Mutating a minibinder against a Bacteroidota histidine kinase

The target was a histidine kinase from Bacteroidota, possibly a single domain of it.

Target sequence: MPLYHIGCSGYHYRHWRGRFYPEKLPMRRWFEFYAQHFRTLELNVTFYRFPQLSFLQNWYQISPADFVFAVKAPRLITHYKQFNEVGALLTDFYGTVQDGLQEKLGPVLFQLPPRTVYTPERLARILQALNPSFTNVLEFRHPSWWQEDVYAALRARGVVFCGQSHPELPNALVTTAPTLYYRFHGVPLLYHSPYDEDFLQGIKAAADAAPGTEQAFLYFNNDIDASAIHNARQMQQLVDQRSP

Starting binder sequence: GFDLEKELEDVFEEAYEEVPNDSEEHKYNLFVKAFEQGEILPAILSGGNEETFDKMKEVFDKVFKEFIKKR

Predicted starting complex, target first:
């Protein structure tokens, strides 16, 4: 069985006030509160804004010693430039997140646009750009990437194929590295729908059965109505459950 | 001045490309997520408060209405 890291994608949601965050807790204290209840977070602000070292250092200082951050790469790299001439940007990005988060830095997530179709040339460009000293995760949003040529290429470089539950994509776990990474986006209503326990148990069973898997990072991105909080707690309970 | 509006338009354009054929509700949810993570959170980390959110929300509503209308 892998070591599980279960948390949410992002923590800063106003609709969690009164549901997860105490009603009067100021927003600047929300991360501290989140870190009391979870031991991992997928940082997603870094997708919208290039990471700022001071923000990362603050999160590092506030978080518990055993806390792990997954970091989503900037959309500048994955969406605007689409990995064209991104060497300097990637060097800066990797260096900043490593300096800020240090030993708490976990996987680095690169999400591709939904209209980005697989070609061998495109995959080769992406893989050449990634720094193999980091745990790199590729999330695809076009169905063309679910094929053996892709899995083999990622496996040869130790790059993680991101699994996901998304209304328009296959939801299978794919094993390409000793790390598993899975995102729950909400089905059928994207970023909204809660997951039932049978689905969560199915993902856990698949992760437990995956050969050579050492770690599993599970992030809930169905933040509306605080479904992500409920589902993340549910998954953690399934993982922590002791046999009589 | 107007830098927040331009930033929101850029963020919305990118988010729109993620879900071009999705319902308006799904687009709205993605835009709200982008606004909170990309604009509000950095502002709060830089010393902002609830008043900062209220002011930025007024701009968000304006830009969202115009953006969707044009699409």
């Amino acid at each position: 069985m892998p070591l599980y890291h279960i948390g949410c994608s992002g923590y800063h949601y106003r609709h969690w006030r009164g549901r997860f965050y105490p009603e009067k807790l100021p927003m600047r204290r929300w991360f501290e509160f989140y870190a009391q209840h979870f031991r991992t977070l997928e940082l997603n602000v870094t997708f919208y804004r290039f990471p700022q070292l001071s923000f990362l250092q603050n999160w590092y200082q506030i978080s518990p010693a055993d806390f792990v951050f997954a970091v989503k790469a900037p959309r500048l790299i994955t969406h605007y430039k689409q990995f064209n001439e991104v060497g300097a940007l990637l060097t800066d990005f990797y260096g900043t997140v490593q300096d800020g988060l240090q030993e708490k830095l976990g996987p680095v997530l690169f999400q591709l646009p939904p209209r980005t179709v697989y070609t061998p040339e495109r995959l080769a460009r992406i893989l050449q750009a990634l720094n193999p000293s980091f745990t790199n995760v590729l999330e695809f949003r076009h169905p063309s990437w679910w094929q053996e040529d892709v899995y083999a290429a990622l496996r040869a470089r130790g790059v993680v194929f991101c699994g996901q539950s998304h209304p328009e994509l296959p939801n299978a776990l794919v094993t390409t590295a000793p790390t598993l990474y899975y995102r729950f986006h909400g089905v059928p209503l994207l970023y909204h729908s809660p997951y039932d326990e049978d689905f969560l148990q199915g993902i856990k069973a698949a992760a437990d059965a995956a050969p050579g898997t050492e770690q599993a990072f599970l992030y809930f991105n169905n933040d509306i109505d605080a479904s992500a909080i409920h589902n993340a707690r549910q998954m953690q309970q399934l993982v922590d459950q002791r046999s009589p | 001045g107007f830098d927040l509006e331009k930033e929101l338009e850029d963020v919305f354009e990118e988010a729109y490309e993620e879900v071009p054929n999705d319902s308006e509700e799904h687009k709205y949810n993605l835009f709200v997520k982008a606004f909170e993570q990309g604009e509000i959170l950095p502002a709060i980390l830089s010393g902002g408060n609830e008043e900062t959110f209220d002011k930025m929300k007024e701009v968000f509503d304006k830009v969202f209405k115009e953006f969707i209308k044009k699409r």

All structures and binding outcomes described here were computed predictions, and none was measured in an experiment.

Trial 1 made the mutation Glu50Tyr in the binder's third helix, where the glutamate formed salt bridges with target Arg14 and Arg17. Predicted affinity decreased sharply, so the starting design remained the incumbent, the best so far. The variant could not be placed reliably on the target, but removing a negative charge from beside two arginines was a plausible cause.

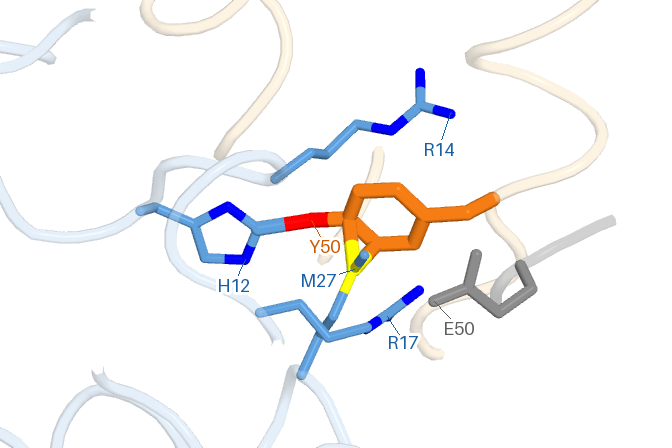
Glu50Tyr, with the old side chain in gray, the new one in orange, and target His12, Arg14, Arg17 and Met27 in blue. Each close-up shows one of several predicted models, with close polar atoms joined by dashes; some don't hold up in repeat predictions, and the text doesn't count them.

Trial 2 introduced Phe53Tyr, one turn along that helix, where the phenylalanine lay against target Arg14. The modelled interaction got stronger, and this variant became the incumbent. Tyrosine rested on the same arginine, so the contacts did not explain the gain, though a more polar ring may have suited this charged patch.

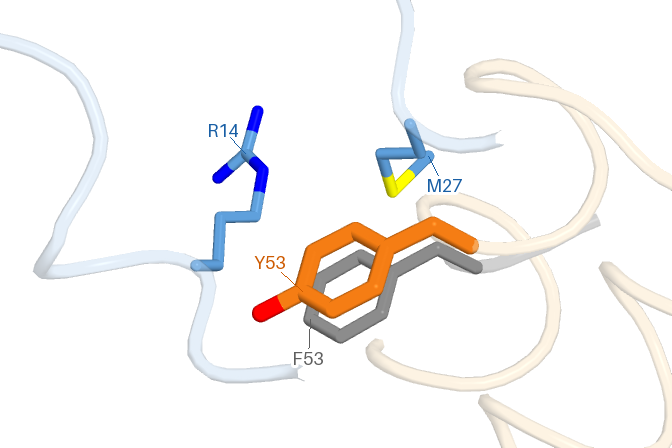
Phe53Tyr beside target Arg14 and Met27.

In trial 3, Asp54Glu lengthened a third-helix side chain that only grazed target Arg14. Predicted affinity was essentially unchanged, and the aspartate stayed. Glutamate kept the charge but found no lasting partner.

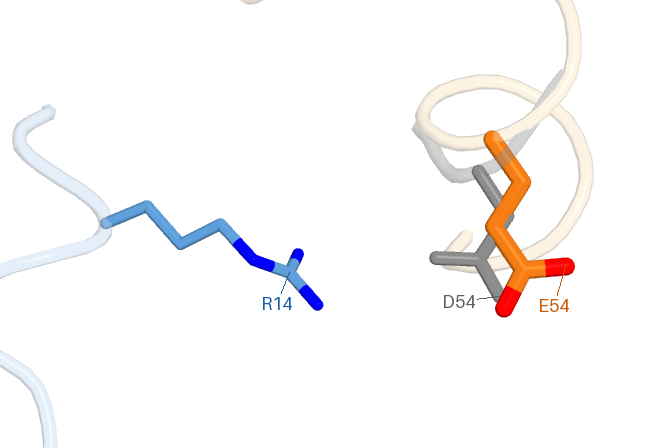
Asp54Glu near target Arg14.

Trial 4 combined Pro42Tyr and Tyr53Glu. The proline, in the binder's second helix, touched target Val45 and Arg49, while the tyrosine leaned on target Arg14. The modelled interaction weakened, and both mutations were dropped. Binder Tyr42 met target Arg49 and Phe55 and hydrogen-bonded to Gln52, while binder Glu53 touched target Arg14 and Met27. Losing the Val45 contact or the ring at position 53 could have been responsible, as could a broken salt bridge between binder Glu18 and target Arg141.

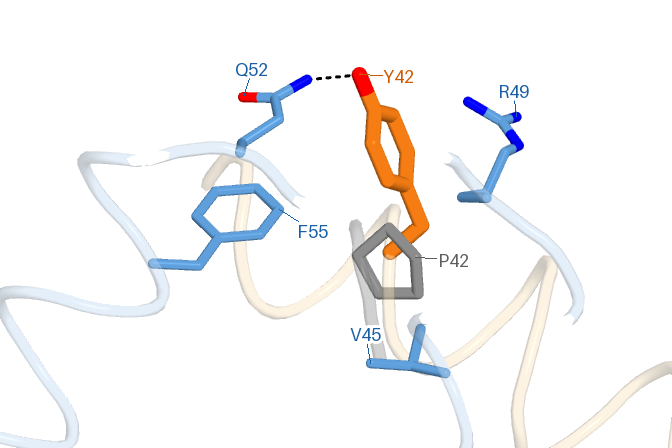
Pro42Tyr among target Val45, Arg49, Gln52 and Phe55.

Trial 5 tested Gly38Leu in the second helix, where the glycine backbone hydrogen-bonded to target Arg49. Predicted affinity fell far below the incumbent's. Leucine kept that bond and pressed against target Tyr48 and Arg49, but binder Glu36 lost its hold on target Arg14. The added bulk probably nudged the helix out of position.

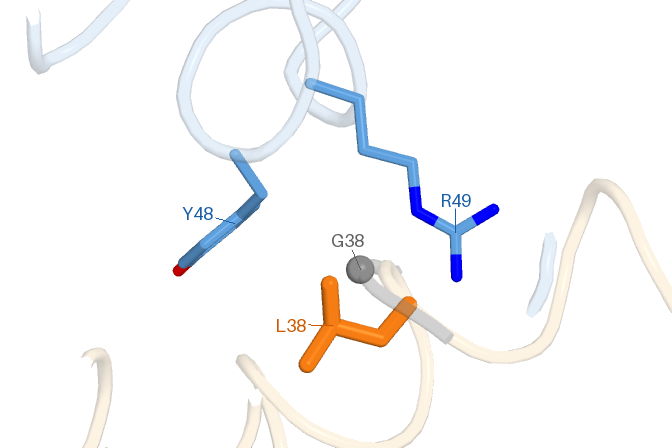
Gly38Leu beside target Tyr48 and Arg49.

Trial 6 placed Asn49Val in a binder loop that brushed target Met27. The modelled interaction got weaker, so asparagine was retained. Valine made no steady target contact, leaving the cause unclear; its branched side chain may have suited the loop's backbone less well.

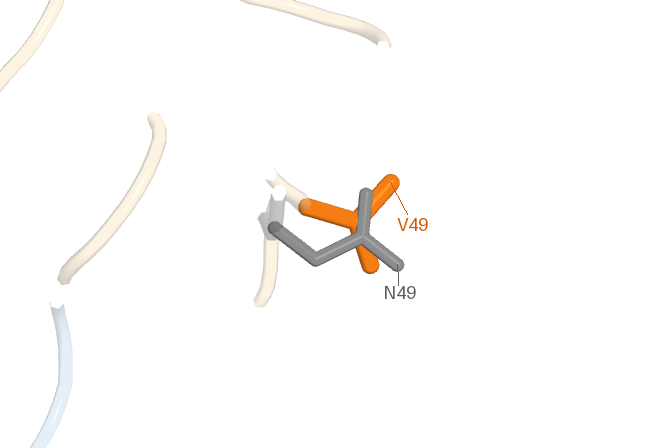
Asn49Val, with no target residue near enough to be shown.

Trial 7 made Gln37Met in the second helix. The glutamine hydrogen-bonded to the backbone of target His12 and nestled against target Tyr13, Asn44 and Tyr48. A large decrease in predicted affinity left the incumbent in place. Methionine touched all four residues without making the hydrogen bond, and the bond from binder Gly38 to target Arg49 also vanished. A long nonpolar side chain seemed a poor fit for this partly polar pocket.

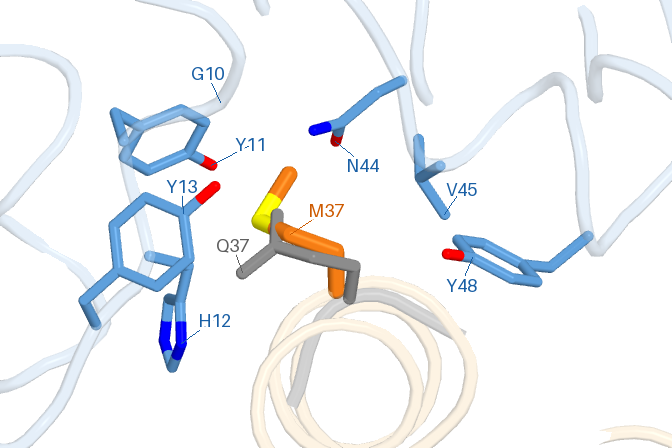
Gln37Met among target residues including His12, Tyr13, Asn44 and Tyr48.

In trial 8, Glu50Met replaced the glutamate that paired with target Arg14 and Arg17 and touched Met27. The modelled interaction became much weaker, and the mutation was discarded. Methionine kept only the Met27 contact. Together with the tyrosine result, this suggested that the position depended on negative charge.

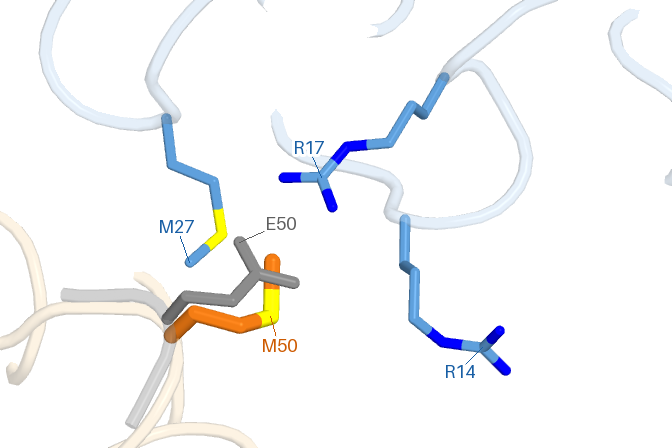
Glu50Met with target Arg14, Arg17 and Met27.

Trial 9 introduced Glu39Ile in the second helix, where the glutamate formed a salt bridge with target Arg49. Predicted affinity increased, giving a new incumbent. Isoleucine scarcely reached that arginine, but a salt bridge appeared between binder Asp54 and target Arg14. The original bridge was apparently dispensable, and the benefit may have been indirect.

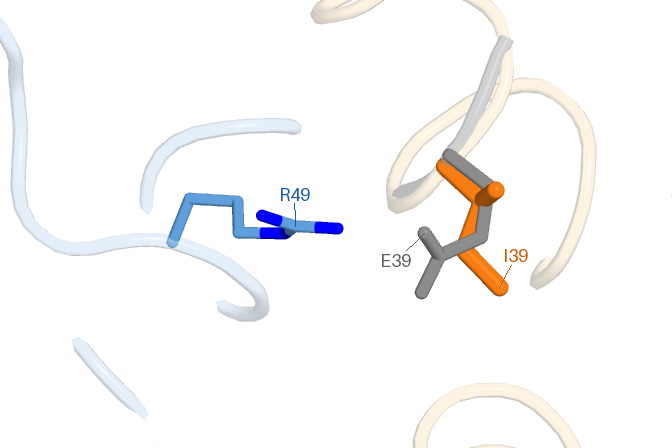
Glu39Ile near target Arg49.

Trial 10 tested Leu45Ile at a second-helix position resting on target Phe55 and Trp59. The modelled interaction held about level, and leucine stayed. Isoleucine touched both rings too, suggesting that this hydrophobic patch accepted either shape.

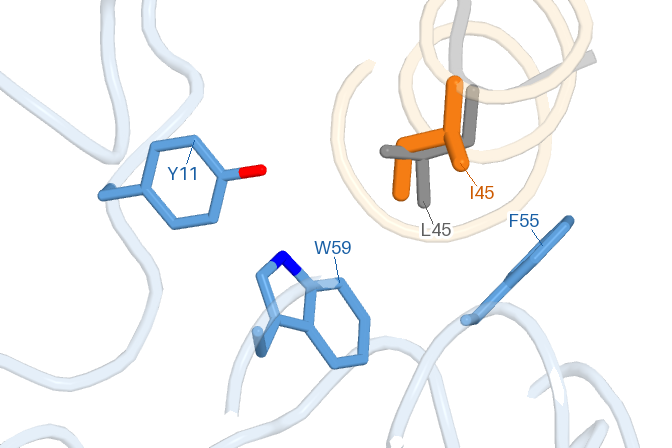
Leu45Ile with target Tyr11, Phe55 and Trp59.

Trial 11 paired Phe2Asp with Tyr53Asp. The phenylalanine, in the binder's opening loop, only skimmed target Arg49, whereas the tyrosine lay on target Arg14. Predicted affinity decreased steeply, and neither mutation was kept. Binder Asp2 had no stable partner, and the backbone of binder Asp53 hydrogen-bonded to target Arg14, which lost its salt bridge to binder Glu50. Removing the ring may have unsettled the arginine, although Phe2Asp could have shared the blame.

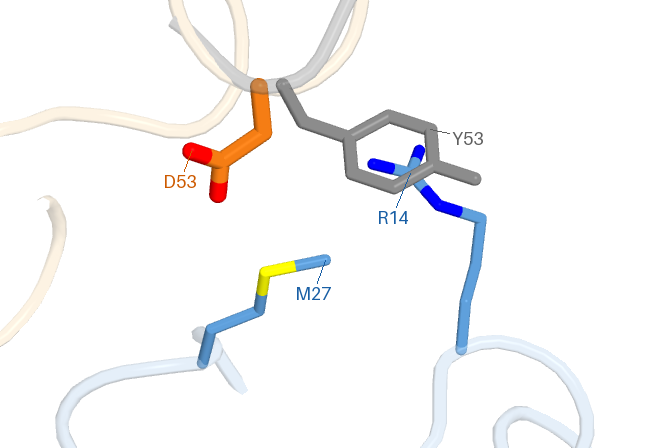
Tyr53Asp beside target Arg14 and Met27.

Trial 12 combined Glu14Thr in the first helix with Leu30Val in the second. The glutamate formed a salt bridge with target Arg75, and the leucine touched target Tyr191. The modelled interaction strengthened, and both mutations entered the incumbent. Threonine hydrogen-bonded to target Arg75 and reached Phe47, while valine kept the Tyr191 contact. The backbone of binder Asp10 also bonded to target Arg75, and binder Glu17 met target Pro114. Smaller side chains may have let the helices settle closer, but neither mutation could be credited alone.

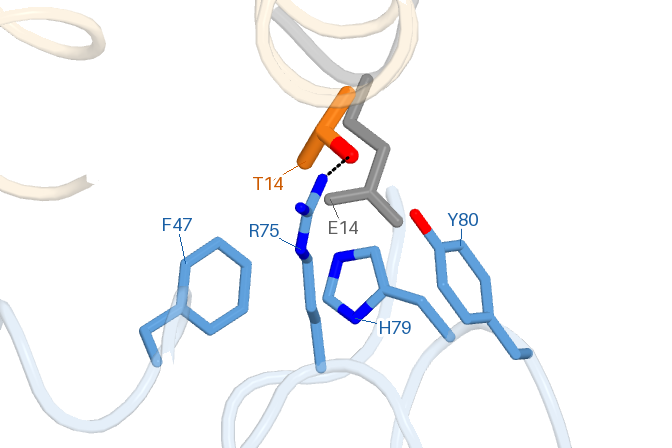
Glu14Thr among target Phe47, Arg75, His79 and Tyr80.

Trial 13 made Thr14Asp and Gln37Ser. The threonine contacted target Phe47 and Arg75, and the glutamine occupied the pocket formed by target His12, Tyr13, Asn44 and Tyr48. Predicted affinity hardly moved, so the incumbent stood. Aspartate formed a salt bridge with target Arg75 and a hydrogen bond with Tyr80, while serine kept only the Tyr48 contact. Gains at one site may have offset losses at the other, or the pocket may have tolerated a small polar residue better than methionine.

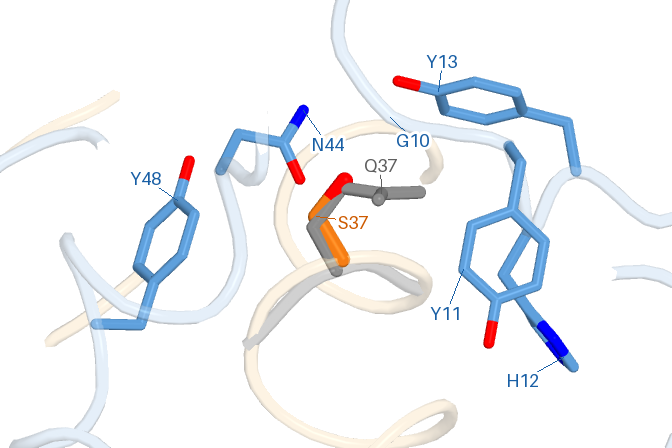
Gln37Ser among target residues including His12, Tyr13, Asn44 and Tyr48.

In trial 14, Gly38Ile replaced the glycine whose backbone bonded to target Arg49. The modelled interaction was weaker, and glycine remained. Isoleucine preserved the bond and touched target Tyr48, but the binder's first helix lost contacts with target Phe47, Tyr48 and Arg75. As with leucine, bulk here seemed to cost contacts elsewhere.

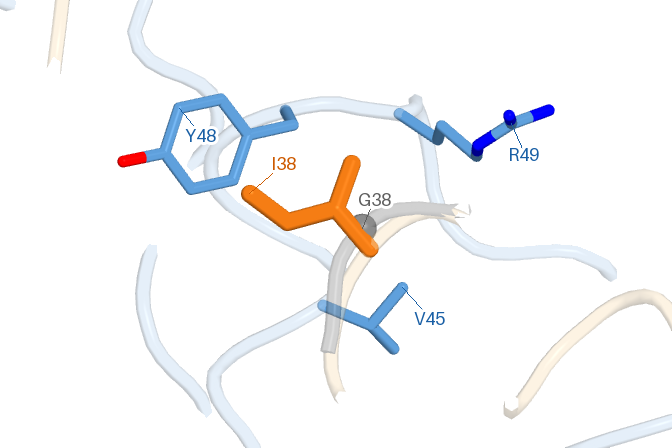
Gly38Ile with target Val45, Tyr48 and Arg49.

Trial 15 introduced Ser46Leu in the second helix, where serine made only glancing contact with target Phe55. Predicted affinity stayed about the same, and the mutation was set aside. Leucine did settle against the ring, but that contact apparently added little.

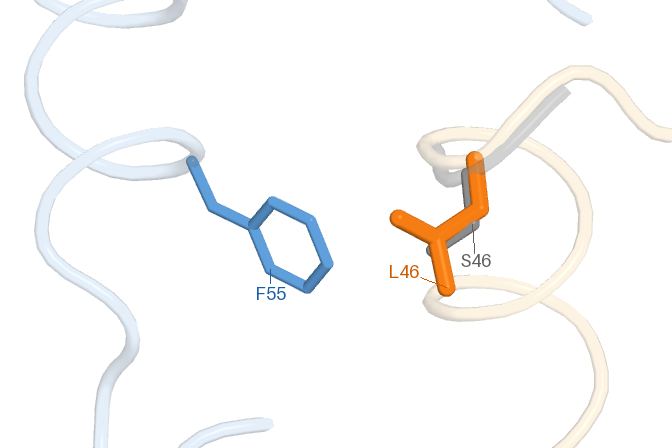
Ser46Leu beside target Phe55.

Trial 16 tested Glu18Tyr in the first helix. The glutamate hydrogen-bonded to target Gln111 and Tyr191 and formed a salt bridge with Arg141. With no clear change in the modelled interaction, the incumbent was kept. Tyrosine bonded to target His79 and Gln111 and lay against Pro114 and Arg141, probably an even trade.

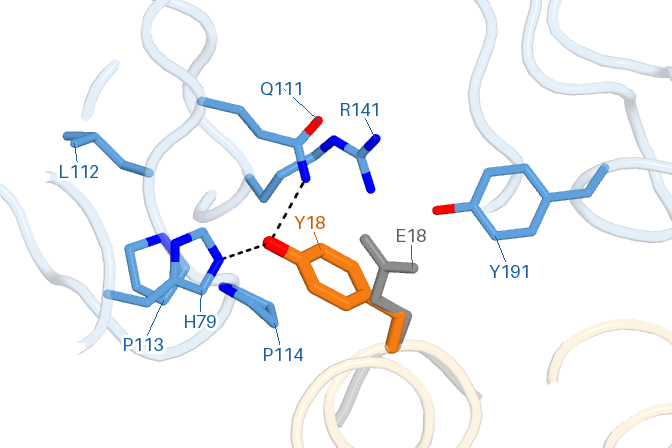
Glu18Tyr among target residues including His79, Gln111, Pro114, Arg141 and Tyr191.

Trial 17 made Ser46Thr at the serine on the fringe of target Phe55. Predicted affinity was much as before, and serine stayed. Threonine touched the ring as leucine had, again suggesting that extra contact there mattered little.

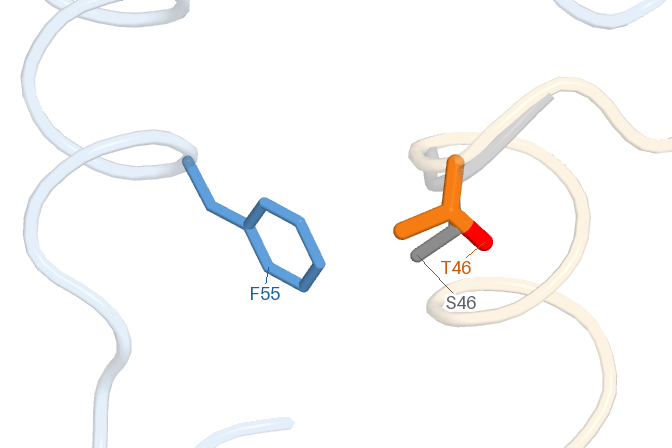
Ser46Thr beside target Phe55.

The best design overall carried Glu14Thr, Leu30Val, Glu39Ile and Phe53Tyr. Its predicted affinity was far higher than that of the starting design, and its interface was modelled with confidence.

Final binder sequence: GFDLEKELEDVFETAYEEVPNDSEEHKYNVFVKAFEQGIILPAILSGGNEETYDKMKEVFDKVFKEFIKKR

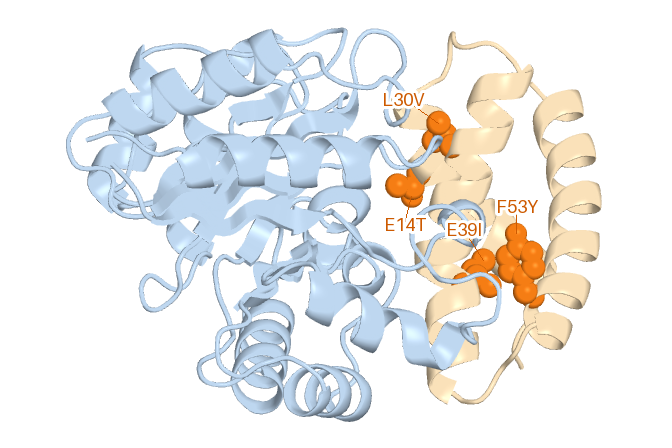
The whole final complex, with the target in pale blue, the binder in pale orange and the side chains that differ from the start as orange spheres.

The predictions favored a binder that met target Arg14 and Arg17 with an acidic residue at position 50, supported by an aromatic ring at 53, preferably tyrosine, and an aspartate at 54. Along the second helix, they favored glycine at 38, a polar residue such as glutamine at 37, and leucine or isoleucine at 45 against target Phe55 and Trp59. Isoleucine was preferred to glutamate at 39, despite the lost salt bridge. Binder Lys33, paired with target Asp223, and the hydrophobic binder residues Leu41 and Ile44 also lined the interface but were never varied. Threonine at 14 and valine at 30 were favored as a pair, while positions 18 and 46 tolerated the alternatives tried.

The predictions argued against uncharged residues at binder position 50, bulk at 38, methionine at 37 and valine in the loop at 49. Acidic residues at 53 also looked unfavorable, though they were only tested alongside other mutations.